# Side-chain edits in a nanobody against a PAS domain protein

The target was a PAS domain S-box-containing protein from *Catenuloplanes indicus*.

Target sequence: MAAAVMLPAGLSGADAETWLHEAPFGLLAQDDAADPRFVYANRTAQWLFGYDREEFTGLPSRLSAAAADRTARAEFLESVRRNGFVRGYRGLRVTREGRPFWTEDVTVWNLEAGQAALIPRWTDA

Starting nanobody, numbered sequentially rather than by an antibody scheme: DVQLVESGGGLVQPGGSLRLSCAASESLLNIPIMAWYRQGPGEQRELVAVILRDGSAGYADSVKGRFTISRDNAKNMVYLLMSNLRPEDTAVYYCNRIFGGPWGQGTQVTVSS

Predicted starting complex, target first:
Amino acid sequence: MAAAVMLPAGLSGADAETWLHEAPFGLLAQDDAADPRFVYANRTAQWLFGYDREEFTGLPSRLSAAAADRTARAEFLESVRRNGFVRGYRGLRVTREGRPFWTEDVTVWNLEAGQAALIPRWTDA
Amino acid sequence: DVQLVESGGGLVQPGGSLRLSCAASESLLNIPIMAWYRQGPGEQRELVAVILRDGSAGYADSVKGRFTISRDNAKNMVYLLMSNLRPEDTAVYYCNRIFGGPWGQGTQVTVSS
Repeated sequence: MAAAVMLPAGLSGADAETWLHEAPFGLLAQDDAADPRFVYANRTAQWLFGYDREEFTGLPSRLSAAAADRTARAEFLESVRRNGFVRGYRGLRVTREGRPFWTEDVTVWNLEAGQAALIPRWTDA
Repeated sequence: DVQLVESGGGLVQPGGSLRLSCAASESLLNIPIMAWYRQGPGEQRELVAVILRDGSAGYADSVKGRFTISRDNAKNMVYLLMSNLRPEDTAVYYCNRIFGGPWGQGTQVTVSS
């Protein structure tokens, strides 16, 4: 699906895109496919989840949630789709190696074709 | 859907100042990251500045120290104050949320003597 998600121009080298990429918060975006896949992850998100850029791109986003939390996450994302955004979300996530952790105070919002998330804090599970 | 309307562009002398405005159709409290982009003649659109809901901001190196992005969440406005303008700043300026959707028409800034 040609996503309307627009990454910052010059993502591969532009200085303003570097600010977002290097920010101390996690930043993620996913497409609107039936099984949504990540299309962007900044450096903090890459470190937090343990995936590099190539591994994150195309990864089904449901796999970043702990298995026991996936149904709740799906219901949450549907509520975001209806309401346009949600703040203060707490989700149980899992790293590439399977270590669980909490994302705290997450904001999730709709894009034209997909959703994005901002993760300001995280804690050990 | 958020609709965004840019205004405030114009013709200005080198060294001059302009303030661009971006009016949003919905509450900016729902939009955690807003941005200004620009596109010069024959160039690709480039990110110029970003601002978070809490006022934290980031800038392209080419505009650091000269441009200031701000947001007024109560008025649903985002601003770009441009100072010490140079001919290289000539472009159509657009606002959007980060990873945005449809682009508006933008507002033309022309810096010439």

All structures and outcomes were computational, coming from predicted complexes rather than from any assay.

## N30R

Swapping in N30R, in CDR1, left the binder's predicted affinity about the same. Asn30 had rested against the target's Phe85; arginine kept this contact and added a hydrogen bond to the backbone of the target's Asn83. The binder's Ile33 meanwhile lost the target's Phe25, which may have offset the gain. The starting design remained the reference.

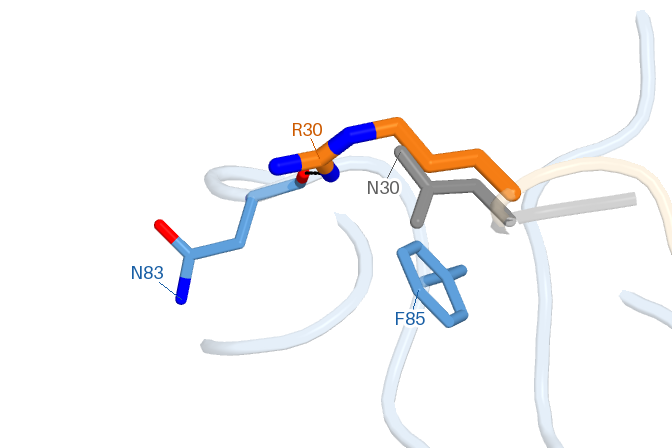
N30R beside the target's Asn83 and Phe85, with the old side chain gray, the new one orange and target residues blue. The close-ups each come from a single predicted structure, whose polar contacts are dashed; the text goes by what most predictions agree on, which may be fewer bonds.

## G101Y

Scoring G101Y, in CDR3, suggested essentially unchanged binding. Gly101 had only grazed the target's loop residue Glu112, whereas tyrosine lay against it. A ring beside a charged, probably exposed side chain may bury little nonpolar surface. The edit was not kept.

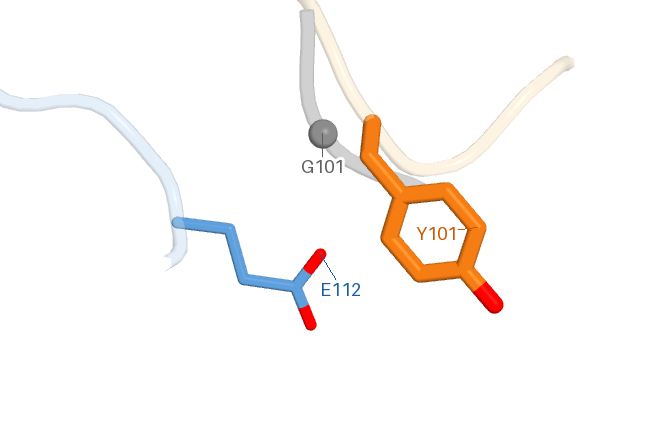
G101Y beside the target's Glu112.

## F99K

In the F99K variant, the binder's predicted hold on the target was weaker. Phe99, in CDR3, had nestled among the target's Val5, Leu27, Ala29, Tyr40, Leu111 and Ala116, with a backbone hydrogen bond to Met6. Lysine yielded no reliable complex, plausibly because this hydrophobic pocket could not compensate a buried charge. Phe99 stayed.

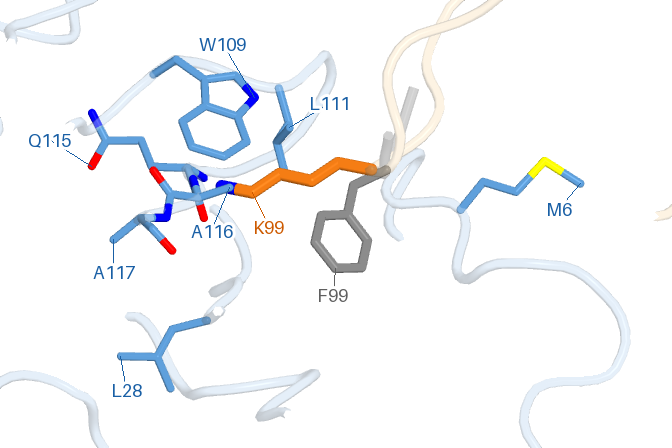
F99K laid onto the reference pose, near target residues including Met6, Trp109, Leu111 and Ala116.

## I33M

Following I33M, in CDR1, the binder was predicted to bind more weakly. Ile33 had met the target's Leu20, Phe25 and Leu118, but the methionine variant could not be placed with confidence. Both side chains are nonpolar, so the compact, branched shape of isoleucine may have mattered, and it was retained.

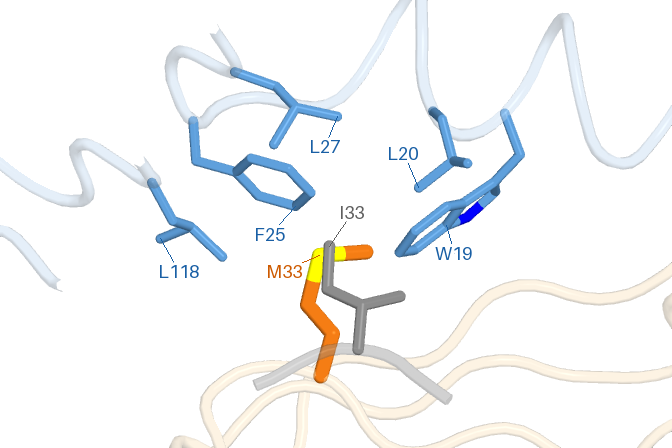
I33M among the target's Trp19, Leu20, Phe25, Leu27 and Leu118.

## I98Y

Predicted affinity after I98Y, in CDR3, stood above that of the reference. Both residues leaned on Leu20 of a target helix, and the binder's Ile33 lost the target's Phe25, so the contacts alone did not explain the gain. The broader aromatic ring may have covered the leucine better. This design became the reference.

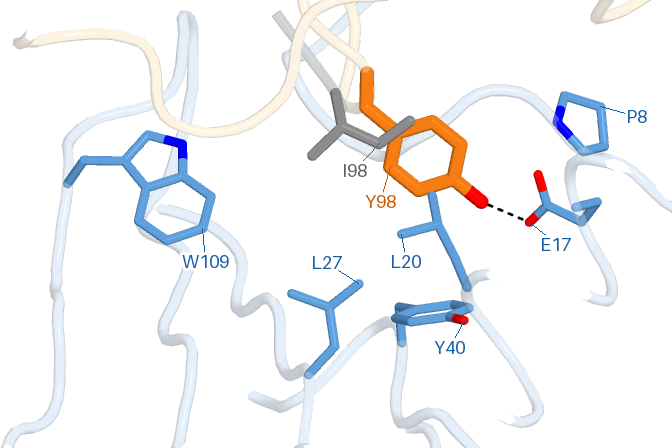
I98Y with nearby target residues, including Glu17, Leu20, Leu27 and Trp109.

## Y98K

Swapping in Y98K made the nanobody a far weaker binder in the prediction. Where tyrosine had covered the target's Leu20, lysine left the complex without a dependable pose. A flexible, charged side chain was presumably a poor partner for this nonpolar surface, and Tyr98 was kept.

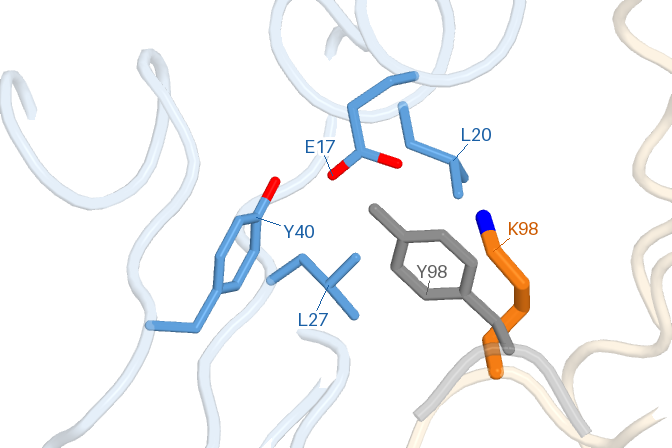
Y98K laid onto the reference pose, with the target's Glu17, Leu20, Leu27 and Tyr40.

## N30R in the presence of Tyr98

Scoring N30R again, now alongside Tyr98, suggested better binding. As before, arginine preserved the contact with the target's Phe85 and hydrogen-bonded to the Asn83 backbone. This time the binder's Phe99 also gained the target's Val5, and its framework Asp61 left the like-charged target Asp15 for a backbone hydrogen bond with Ala14. Since the local contacts matched the earlier attempt, the benefit may have depended on how the whole binder settled. Arg30 joined the reference.

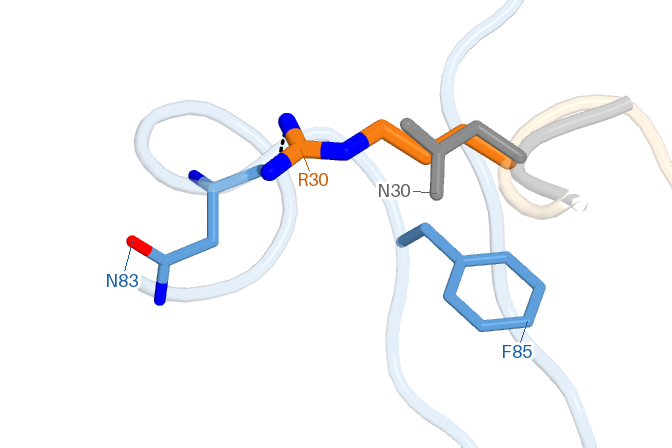
N30R in the Tyr98 background, beside the target's Asn83 and Phe85.

## G100M

In the G100M variant, the modelled hold on the target was much weaker. Gly100, in CDR3, had made only glancing contact with the target's Met6 and Glu112, and methionine gave no trustworthy arrangement. Glycine may have supplied the space or backbone freedom needed to seat the neighboring Phe99. The edit was discarded.

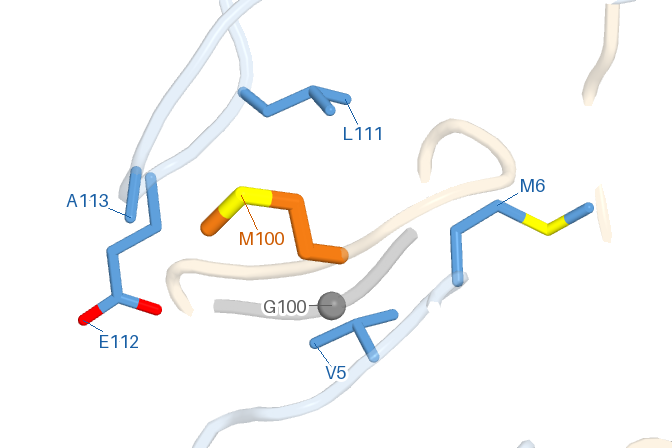
G100M near the target's Val5, Met6, Leu111, Glu112 and Ala113.

## R53L

Following R53L, in CDR2, the binder was expected to bind more strongly. Arg53 had lain against Arg87 on a target strand, bringing positive charges together. Leucine kept the contact without the charge, and relief of repulsion was the likely benefit. Elsewhere, the binder's Leu29 replaced its Pro32 against the target's Phe85, and Asp61 lost its backbone bond to the target's Ala14. The reference now carried Arg30, Leu53 and Tyr98.

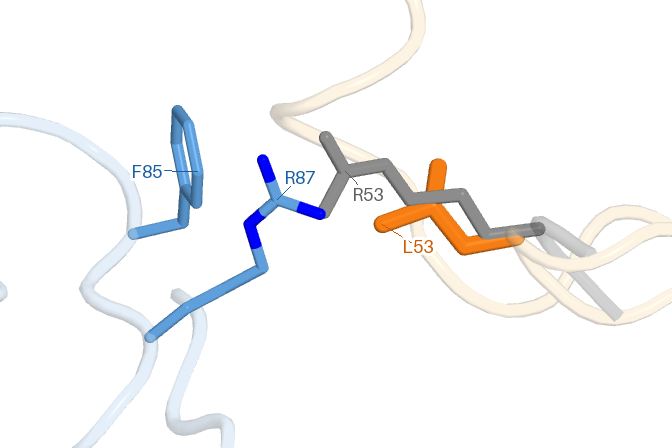
R53L beside the target's Phe85 and Arg87.

## S56L

Predicted affinity after S56L, in CDR2, stood roughly level with that of the reference. Leucine touched the target's Trp19, as serine had. The binder's Leu52 gained the target's Leu118 while its Ile33 lost Leu20, suggesting that packing was redistributed with little net benefit. Ser56 remained.

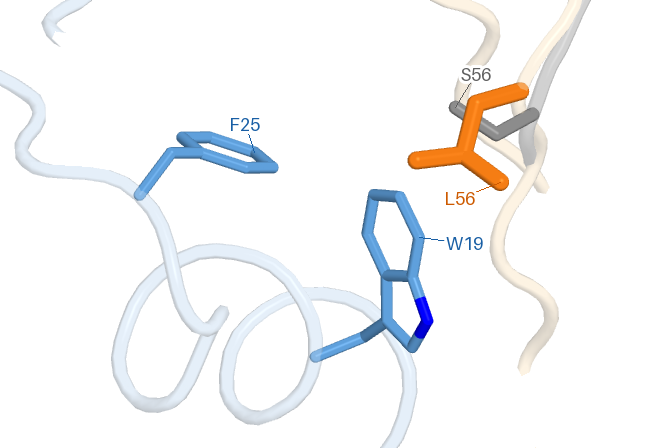
S56L beside the target's Trp19 and Phe25.

## L52G

Swapping in L52G, in CDR2, left a much poorer predicted binder. Leu52 had sat against the target's Trp19 and Phe25, whereas glycine made no consistent contact, probably leaving a gap beside these rings. New framework contacts, from Tyr37 to the target's Leu11 and from the Leu47 backbone to the target's Ser12, evidently did not compensate. Leu52 was retained.

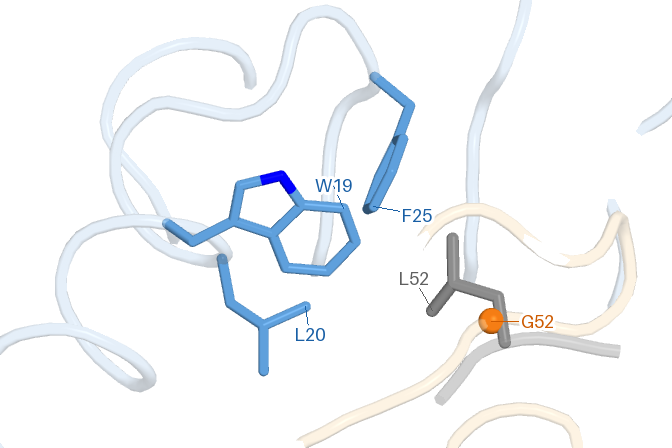
L52G with the target's Trp19, Leu20 and Phe25.

## Y98I

Scoring Y98I, which restored the original residue, suggested far poorer binding. Isoleucine still reached the target's Leu20 and also touched Leu11, but CDR1 contacts shifted. The binder's Leu29 lost the target's Phe85, and its Ile33 exchanged the target's Leu20 and Leu27 for Leu118. Tyrosine, now favored over isoleucine in both backgrounds, may have helped to position the rest of the interface, and it stayed.

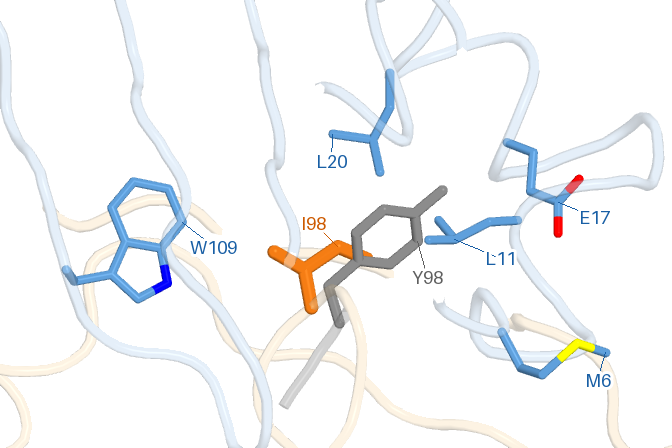
Y98I with nearby target residues, including Leu11, Leu20 and Trp109.

## F99L

In the F99L variant, the computed hold on the target was far weaker. In the reference, Phe99 contacted the target's Leu27, Ala29, Tyr40, Trp109, Leu111 and Ala116. Leucine kept only Tyr40, and the binder's Leu29 lost the target's Phe85. Hydrophobicity alone seemed insufficient without the size and flat shape of the ring, so the edit was dropped.

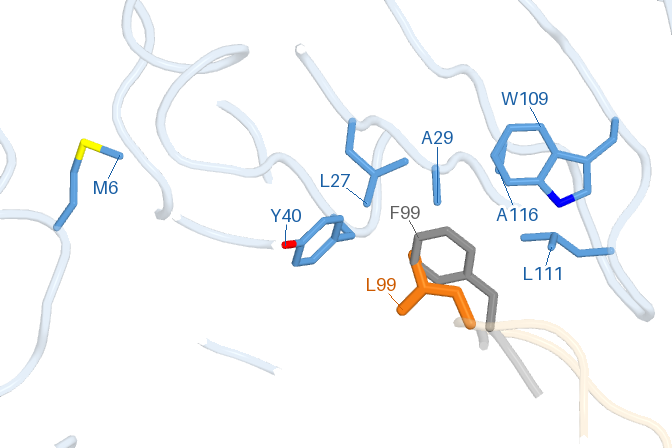
F99L among target residues including Leu27, Ala29, Tyr40, Trp109, Leu111 and Ala116.

## G101P

Following G101P, the binder was predicted to bind far more weakly. Proline pressed against the target's Met6 and Glu112, where glycine had merely brushed the latter. However, the binder's Asp1 approached the like-charged Glu112, and its Leu29 lost the target's Phe85. Because tyrosine had been tolerated here in the starting design, proline's backbone constraint was a likelier cause than bulk. Gly101 was kept.

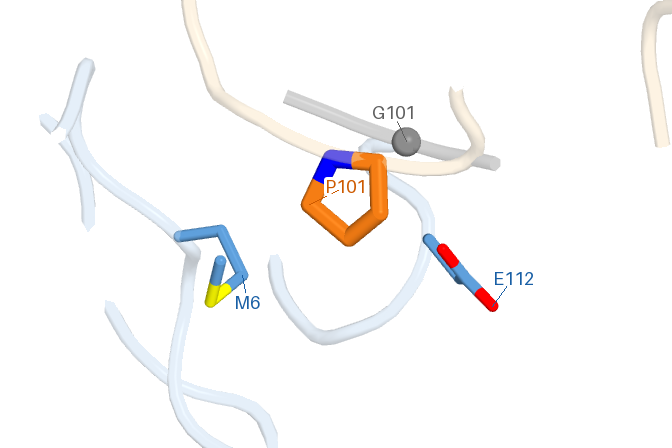
G101P beside the target's Met6 and Glu112.

## F99H

Predicted affinity after F99H stood far below that of the reference. The packing of Phe99 in the pocket lined by the target's Leu27, Tyr40 and Leu111 gave way to an uncertain pose. Histidine is aromatic, but its smaller, polar ring was probably ill suited to these nonpolar walls. The reference was unchanged.

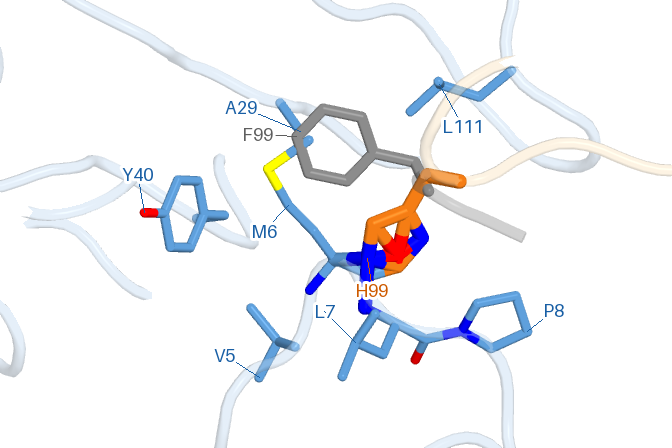
F99H near target residues including Met6, Ala29, Tyr40 and Leu111.

## V50K

Swapping in V50K, in CDR2, produced a much weaker binder in the model. Val50 had fitted against Trp19 and Leu20 on the target helix, and no convincing complex emerged with lysine. Its length and charge may both have been unwelcome at this hydrophobic contact. Val50 stayed.

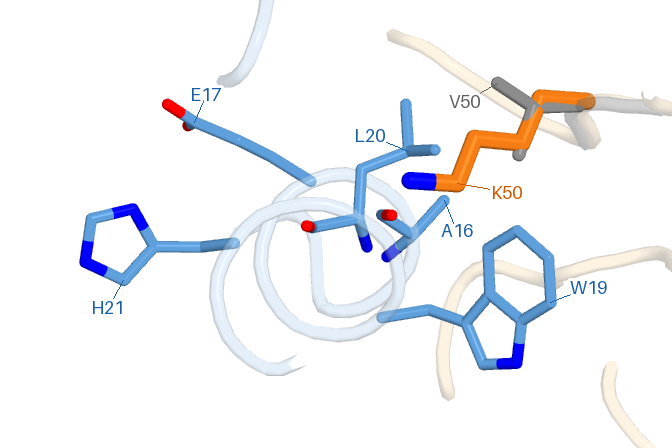
V50K laid onto the reference pose, with the target's Ala16, Glu17, Trp19, Leu20 and His21.

## F99N

Scoring F99N suggested much poorer binding. With asparagine in place of the ring that had filled the target's hydrophobic pocket, the binder could not be positioned reliably. A short, polar amide would be expected to leave that space underfilled and its own hydrogen-bonding groups unsatisfied. Phe99 was again retained.

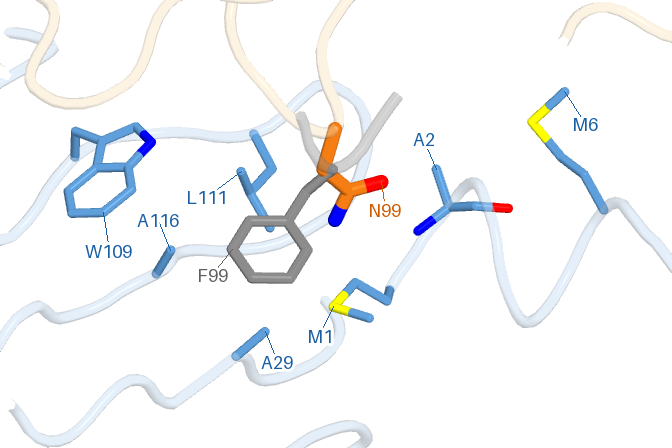
F99N near target residues including Met6, Ala29, Trp109, Leu111 and Ala116.

## L52F

In the L52F variant, the binder's predicted hold was far weaker. Leucine had contacted the target's Trp19 and Phe25, but phenylalanine gave no well-defined complex. Together with the glycine result, this suggested a site that needed filling yet could not accommodate a larger, rigid ring. The edit was not adopted.

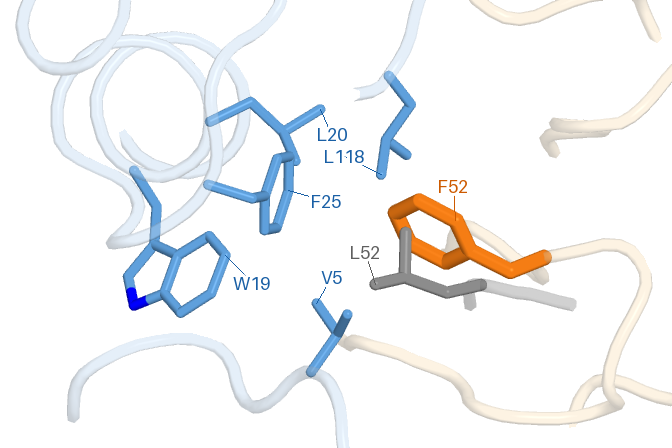
L52F among target residues including Trp19, Leu20, Phe25 and Leu118.

## The resulting design

The best design overall combined I98Y, N30R and R53L. Its interface was modelled with confidence, and its predicted binding was far better than that of the starting nanobody.

Final sequence: DVQLVESGGGLVQPGGSLRLSCAASESLLRIPIMAWYRQGPGEQRELVAVILLDGSAGYADSVKGRFTISRDNAKNMVYLLMSNLRPEDTAVYYCNRYFGGPWGQGTQVTVSS

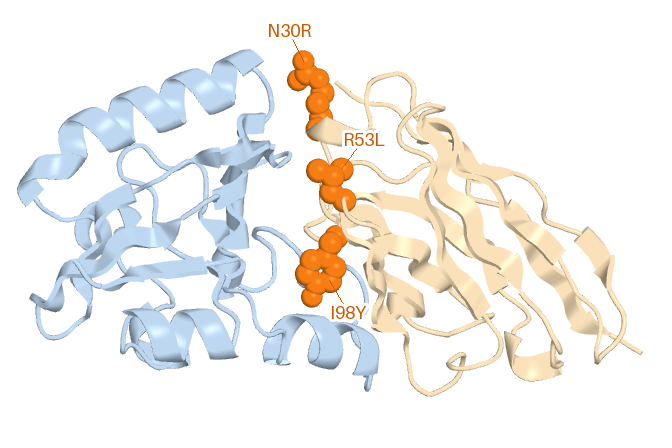
The final complex, with the target pale blue, the binder pale orange and the side chains that differ from the start as orange spheres.

## What the predictions favored against this target

The predictions favored a closely fitted, largely hydrophobic interface. In CDR3, phenylalanine at position 99 occupied the pocket formed by the target's Leu27, Ala29, Tyr40, Trp109, Leu111 and Ala116, and smaller, polar or charged replacements all fared worse. Tyrosine was preferred at position 98, against the target's Leu20. The target's Trp19, Leu20 and Phe25 were best matched by the binder's aliphatic Ile33, Val50 and Leu52.

Nearby, the predictions favored uncharged leucine at binder position 53, facing the target's Arg87. Arginine at position 30, which could reach the backbone of the target's Asn83, helped only once Tyr98 was present. Larger side chains at binder positions 56 and 101 were tolerated as leucine and tyrosine, respectively, but brought no clear gain.

The changes to avoid, according to the predictions, were lysine at the binder's hydrophobic positions 50, 98 and 99, methionine at 33, either glycine or phenylalanine at 52, and methionine at 100 or proline at 101 in place of the CDR3 glycines.